# Side-chain preferences of a minibinder against a PilZ domain-containing protein

Target, from a Halobacillus PilZ domain-containing protein: MRYKRKDYFRYEFKKPIEAFFRIHRIGRKEVHTSKGEAHIIDISPQGMKLSTNLDLPHQDGHEVKLSISFYLNSQHFLLPGTIVWKKKVAKFNYGIYMDLDETESKGLVEALKVYANNHDHRNEV

Starting minibinder, 65 residues: QLSVKEQRRRLKEKAKRLVKEYPNDKKIRKLYVFVLSPDSDSAELLAQANRLFRQWQRDKAAAQQ

A model of the two together, with the target as the first chain:
């Protein structure tokens, strides 16, 4: 967690990671969307920041649920998430809440440590 | 008077207390993740976090009726 920075880390990518997402639900309605392109700006076990040209809905009572597909170190991740904030900049940025179990969280953290060692030459968590 | 950074700090402390009091409340857990994000230092995103908190308060009040 951020208030205990030594217990968790949030990793910001120097070069944002290409990702694809599919929307599965908007509010109470199940939907079937094609893949959308996005980039992951930062990530932690609790969530991620996505950047995309796509204008996704974000309003009270119409919670957007999606899955995000990406690779770290040739390992594929397909993570469930929920949009919790939206900000228009040049593109759209979305804050994604993820409710990962302990095994998923550990797997992500270990992959991020390997990635950071290979790309940032850092030895901090 | 209160800077965005200080307002975020106060909301973060409130969310921390609430996640202990309501550990299974999905809105509180989302609020906590929201305020931990560095992007919540902006006034726009802080306003979004406050709306989520106010929505939780309304839901709680309605459940007590």
């Amino acid at each position: 967690m951020r208030y205990k920075r030594k217990d968790y880390f949030r990793y910001e990518f120097k070069k944002p990671i290409e990702a694809f997402f599919r929307i599965h639900r908007i509010g109470r309605k199940e939907v079937h969307t094609s893949k959308g392109e996005a980039h992951i700006i930062d990530i932690s076990p609790q969530g991620m920041k996505l950047s995309t040209n796509l204008d996704l809905p974000h309003q009270d009572g119409h919670e957007v649920k999606l899955s995000i597909s990406f690779y770290l170190n040739s390992q594929h991740f397909l993570l469930p998430g929920t949009i919790v904030w939206k900000k228009k900049v040049a593109k759209f940025n979305y804050g994604i809440y993820m409710d990962l179990d302990e095994t998923e969280s550990k797997g992500l953290v270990e992959a991020l440590k390997v990635y950071a060692n290979n790309h940032d030459h850092r030895n901090e968590v | 008077q209160l800077s965005v950074k200080e307002q975020r700090r106060r909301l973060k402390e409130k969310a921390k207390r609430l996640v202990k009091e309501y550990p299974n409340d999905k809105k509180i857990r989302k609020l906590y993740v929201f305020v931990l994000s560095p992007d919540s230092d902006s006034a726009e995103l802080l306003a979004q976090a406050n709306r989520l908190f106010r929505q939780w308060q309304r839901d709680k009040a309605a459940a007590q009726q």

The site lies mainly on target strands, where V84, W85 and Y97 offer nonpolar surface among the lysines K49, K65, K86 and K87. Target loops add residues including Y8, Q46 and E63. The binder meets this surface chiefly with helix 2, the following loop and helix 3.

Structures and changes in binding alike come from computer prediction, not laboratory measurement. Each variant makes one mutation in the reference, the best design up to that point, and is compared with it.

## Helices 1 and 2

Changing K to T at position 12 leaves the ranking about the same. In helix 1, the lysine rests against target Y3, whereas the shorter threonine finds no lasting partner. That contact therefore appears dispensable, and the starting design remains the reference.

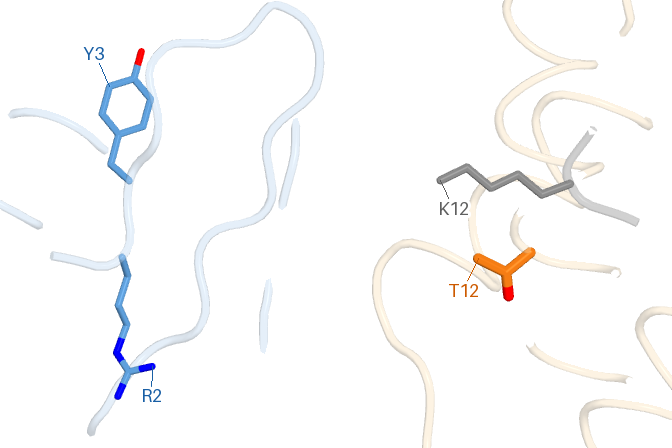
K to T at position 12, with the old side chain gray, the new one orange, and target R2 and Y3 blue. These views use one predicted model apiece and draw its polar contacts as dashes; the text follows the consensus of the predictions, so the two can differ.

With S to R at position 37, the design is less likely to bind, by the model. The serine, at the end of helix 2, only grazes target W85. The arginine variant cannot be placed reliably, so repulsion from target R10 or K49 is only a possible explanation.

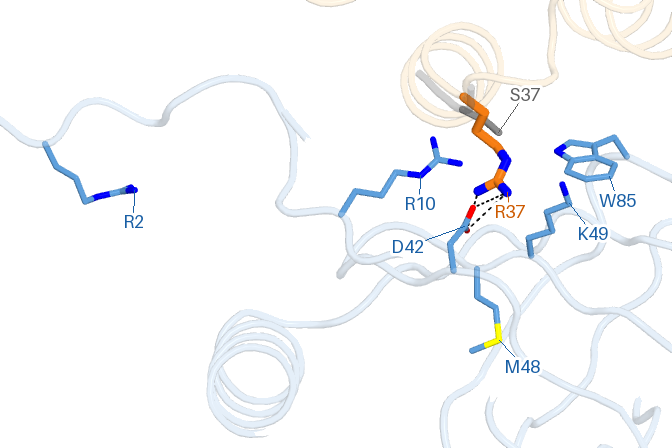
S to R at position 37, with target R10, D42, K49 and W85.

The mutation R to K at position 29 scores above the reference and is carried forward. Arginine at this helix 2 position hardly meets target Y97, while lysine lies against it. Both are positive, so the gain may come from lysine's slimmer chain fitting better beside the ring.

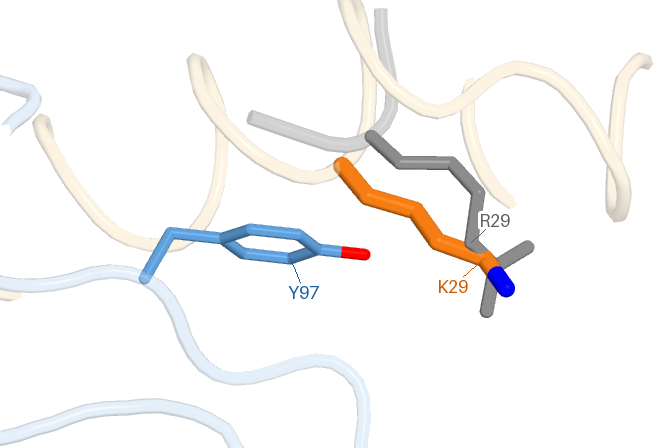
R to K at position 29, with target Y97.

## The loop and the helix leading into it

Replacing the loop residue, P to M at position 38, is predicted to stabilize the complex greatly, and this variant becomes the reference. Proline has no persistent target contact, and methionine only brushes target W85. Elsewhere, binder S37 gains a hydrogen bond to W85, binder D39 leaves that ring, and binder Q48 loses its hydrogen bond to the target K86 backbone. The benefit may involve a resettling of the loop more than methionine's own contact.

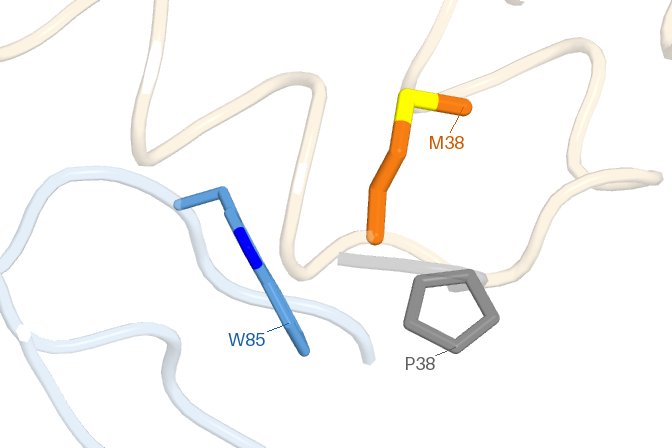
P to M at position 38, with target W85 and the old binder laid onto the new pose.

Further along the loop, S to Q at position 42 scores about level with the reference and is not kept. Both side chains merely skim target K87. Binder E44 gains a salt bridge to K87, and binder S37 a backbone hydrogen bond to target K49, but binder L45 loses its packing on K87. These shifts may cancel.

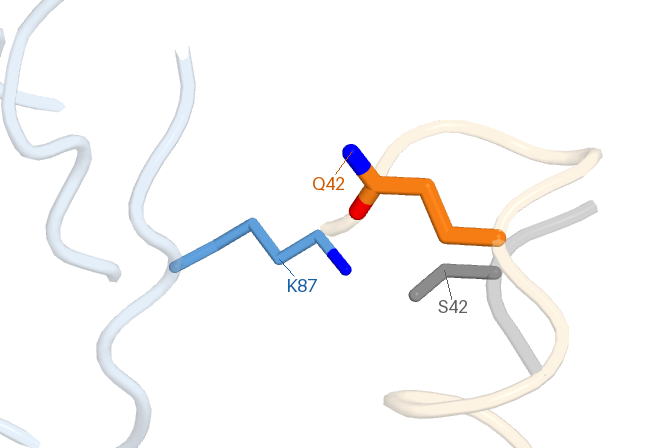
S to Q at position 42, with target K87.

A variant with S to Y at position 37 ranks alongside the reference, which stays. Serine's hydrogen bond to target W85 gives way to packing against target R10, D42, G47, M48, K49 and W85, plus hydrogen bonds to S44 and the backbones of S44 and G47. These extensive contacts do not explain the unchanged ranking.

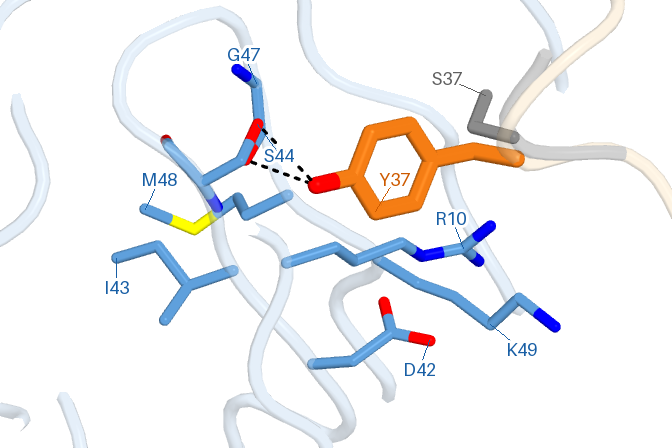
S to Y at position 37, with target R10, D42, S44, G47, M48 and K49.

The mutation K to R at position 30 is expected to give a weaker binder. Both residues reach from helix 2 to form a salt bridge with target E63 while lying against V84 and Y97. The contacts reveal no cause, though arginine's broad, flat end may fit less comfortably.

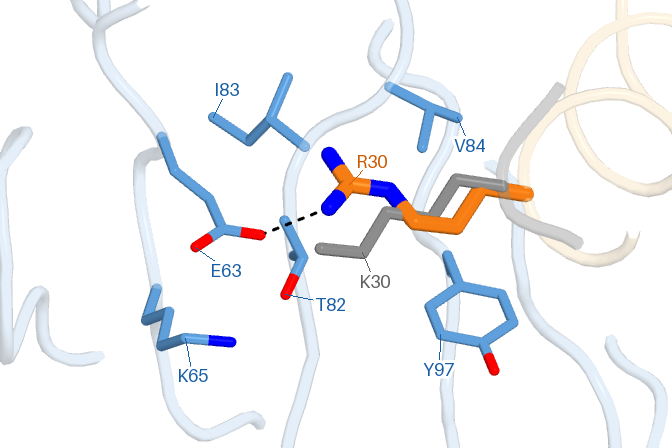
K to R at position 30, with target E63, K65, V84 and Y97.

## The loop and helix 3

Changing D to Q at position 39 has little effect on predicted binding. The loop aspartate forms salt bridges with target K49 and K87, whereas neutral glutamine only just reaches K87, and binder Y32 also parts from target Y8. The salt bridges seem to add little net benefit, as is common for charge pairs exposed to water. The reference is unchanged.

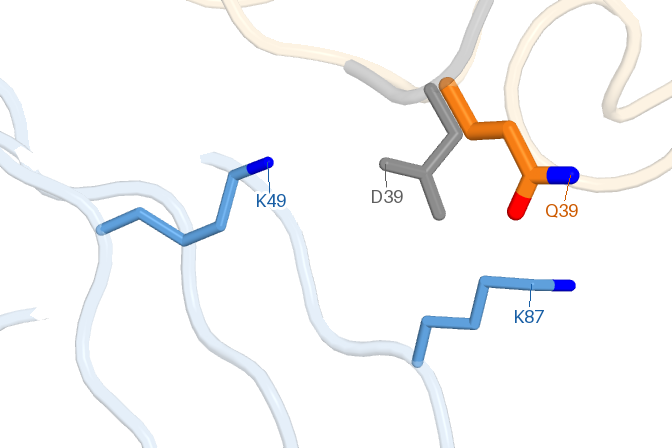
D to Q at position 39, with target K49 and K87.

With M to L at position 38, the design ranks far lower. Leucine actually makes fuller contact with target W85 than methionine does, so lost packing does not account for the drop. Its particular shape may suit the loop poorly.

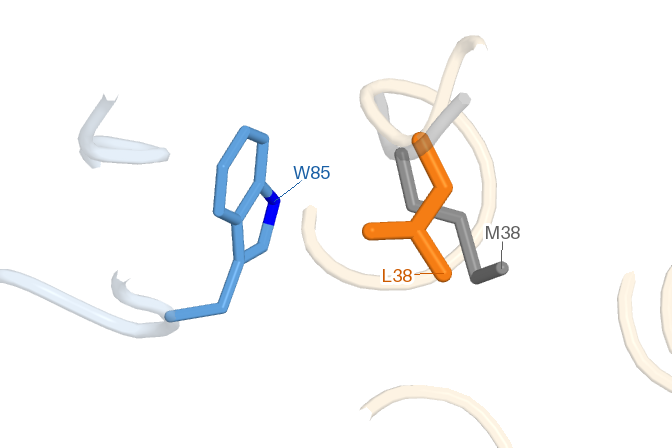
M to L at position 38, with target W85.

In helix 3, Q to M at position 48 scores much like the reference and is set aside. Neither residue engages the target consistently, which probably explains the tolerance. Binder Y32 again loses contact with target Y8 at no evident cost.

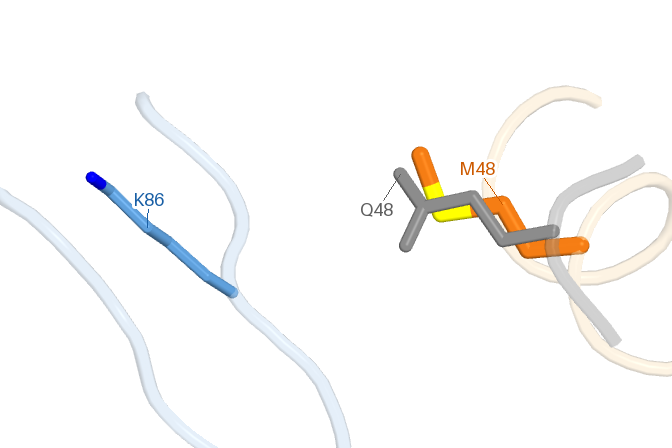
Q to M at position 48, with target K86.

## The surface facing target V84, W85 and Y97

The mutation V to K at position 33 makes the design far less likely to bind, by the model. Valine in helix 2 nestles against target Q46 and Y97, while the lysine variant has no dependable predicted placement. A long, charged side chain is plausibly hard to accommodate where a compact, nonpolar one sits.

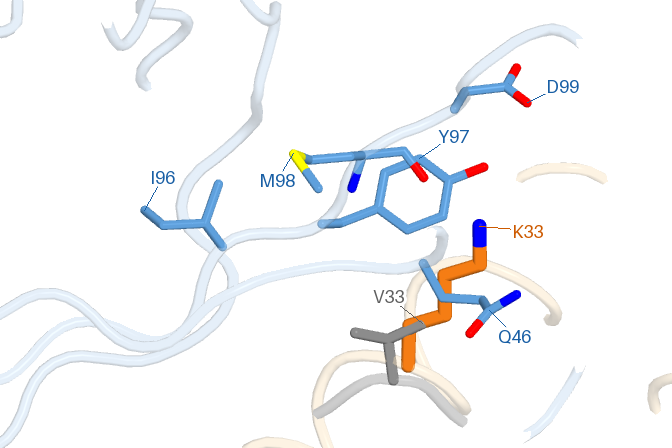
V to K at position 33, with target Q46, Y97 and D99 and the variant laid onto the earlier design's pose.

Next to it, F to M at position 34 scores below the reference. Both residues cover target V84 and W85, and binder Q48 even regains its hydrogen bond to the target K86 backbone. A rigid aromatic ring may match the tryptophan surface better than a flexible chain does.

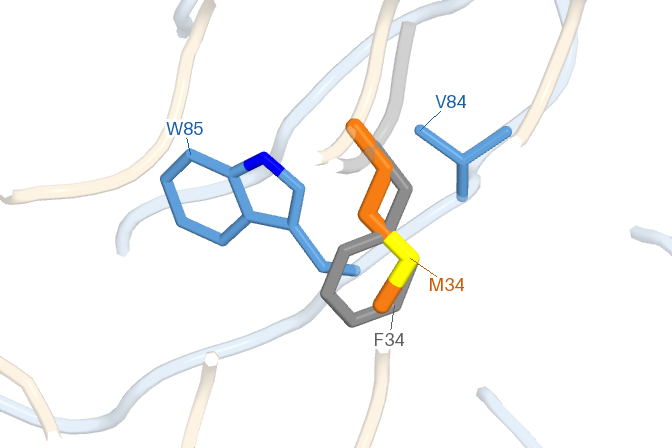
F to M at position 34, with target V84 and W85.

Changing K to L at position 30 is predicted to destabilize the complex severely. Leucine preserves the packing against target V84 and Y97 but cannot pair with E63, and binder K26 now comes near the similarly charged target K65. Nonpolar contact alone appears insufficient here.

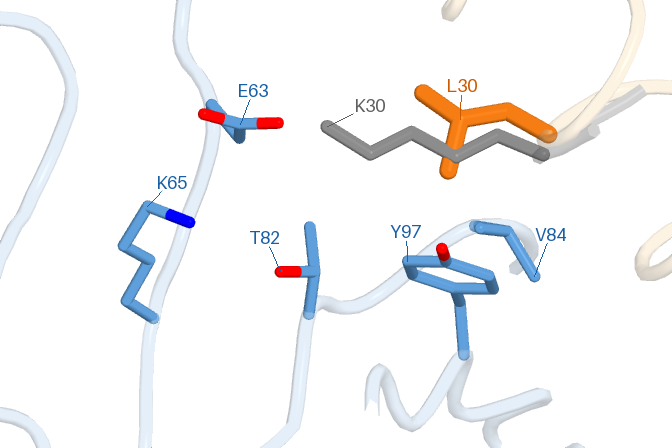
K to L at position 30, with target E63, K65, V84 and Y97.

The variant with M to I at position 38 ranks about the same, so methionine stays. Isoleucine settles against target W85, which methionine only brushes. Leucine makes that same contact with a very different outcome, suggesting that shape matters beyond hydrophobicity.

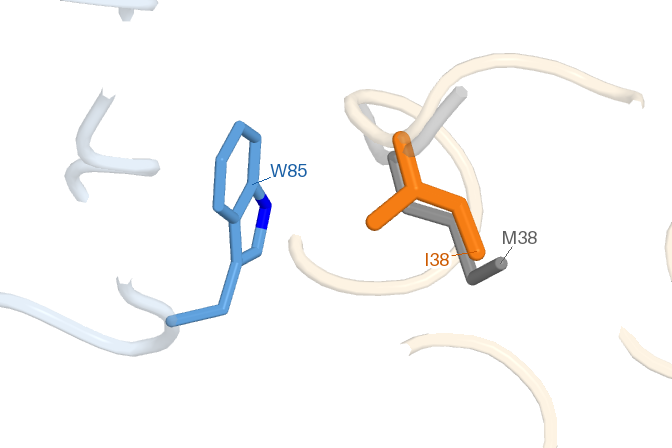
M to I at position 38, with target W85.

A much weaker binder is expected from K to A at position 30. Alanine still touches target Y97 but loses both V84 and the salt bridge to E63. Since leucine also fares badly while retaining V84, the missing charge pair is the likely common cause.

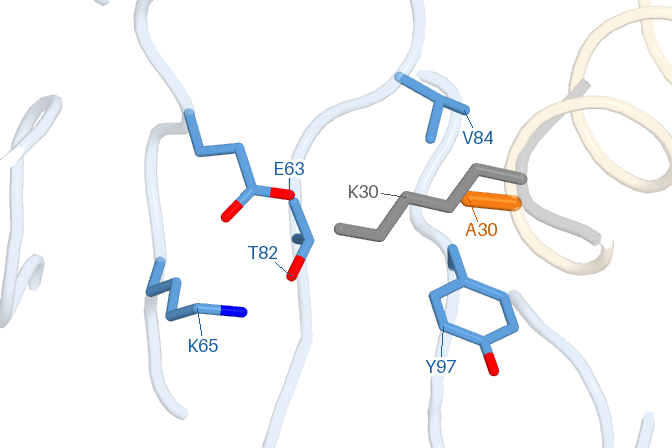
K to A at position 30, with target E63, K65, V84 and Y97.

## The flanks near target K87 and D7

With L to F at position 45, the design scores far below the reference. Leucine in helix 3 lies against target W85 and K87, whereas phenylalanine holds no stable contact. Binder F34 also loses target V84, while binder L36 picks up target Y8. The larger ring may fit poorly and shift the binder on the site.

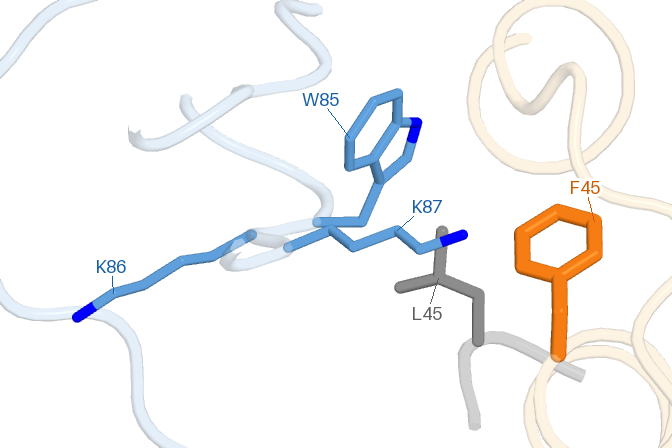
L to F at position 45, with target W85, K86 and K87.

The mutation D to P at position 39 ranks higher and is taken into the reference. Aspartate's salt bridges with target K49 and K87 are exchanged for proline's packing against W85. Glutamine loses those bridges without benefit, so the gain probably comes from proline itself, through its nonpolar ring or its stiffening of the loop.

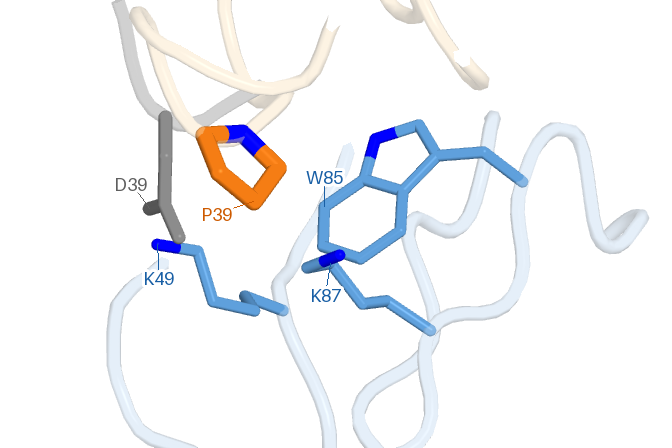
D to P at position 39, with target K49, W85 and K87.

In helix 1, K to R at position 16 leaves predicted binding essentially unchanged and is not retained. Lysine makes only glancing contact with target D7, and arginine has no regular partner, consistent with a peripheral position.

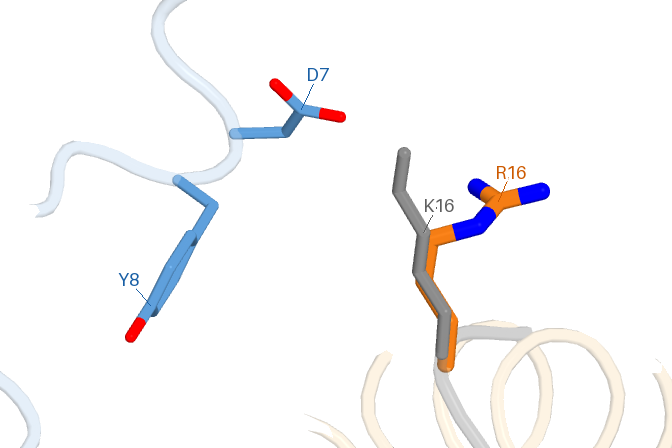
K to R at position 16, with target D7 and Y8.

## The interface as a whole

The best design combines R to K at position 29, P to M at position 38 and D to P at position 39. It ranks far higher than the start, and its interface is predicted with confidence.

Its sequence: QLSVKEQRRRLKEKAKRLVKEYPNDKKIKKLYVFVLSMPSDSAELLAQANRLFRQWQRDKAAAQQ

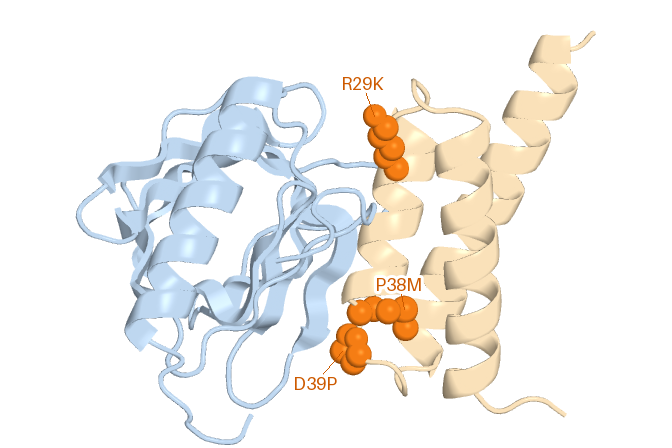
The whole final complex, with the target pale blue, the binder pale orange and side chains that differ from the start as orange spheres.

The predictions favor a binder whose helix 2 covers target V84, W85 and Y97 with closely fitted side chains: lysine at 29, compact valine at 33 and aromatic phenylalanine at 34. Position 30 favors lysine, which combines nonpolar packing with a salt bridge to target E63. Around target W85, the preferred binder residues are serine or tyrosine at 37, methionine or isoleucine at 38, proline at 39 and leucine at 45. Positions 12, 16, 42 and 48 tolerate the mutations tried.

The predictions disfavor leucine, alanine and, less severely, arginine at 30, along with lysine at 33, methionine at 34, arginine at 37, leucine at 38 and phenylalanine at 45. Extra contacts alone do not ensure a higher rank, and even chemically similar side chains should not be assumed interchangeable against this surface.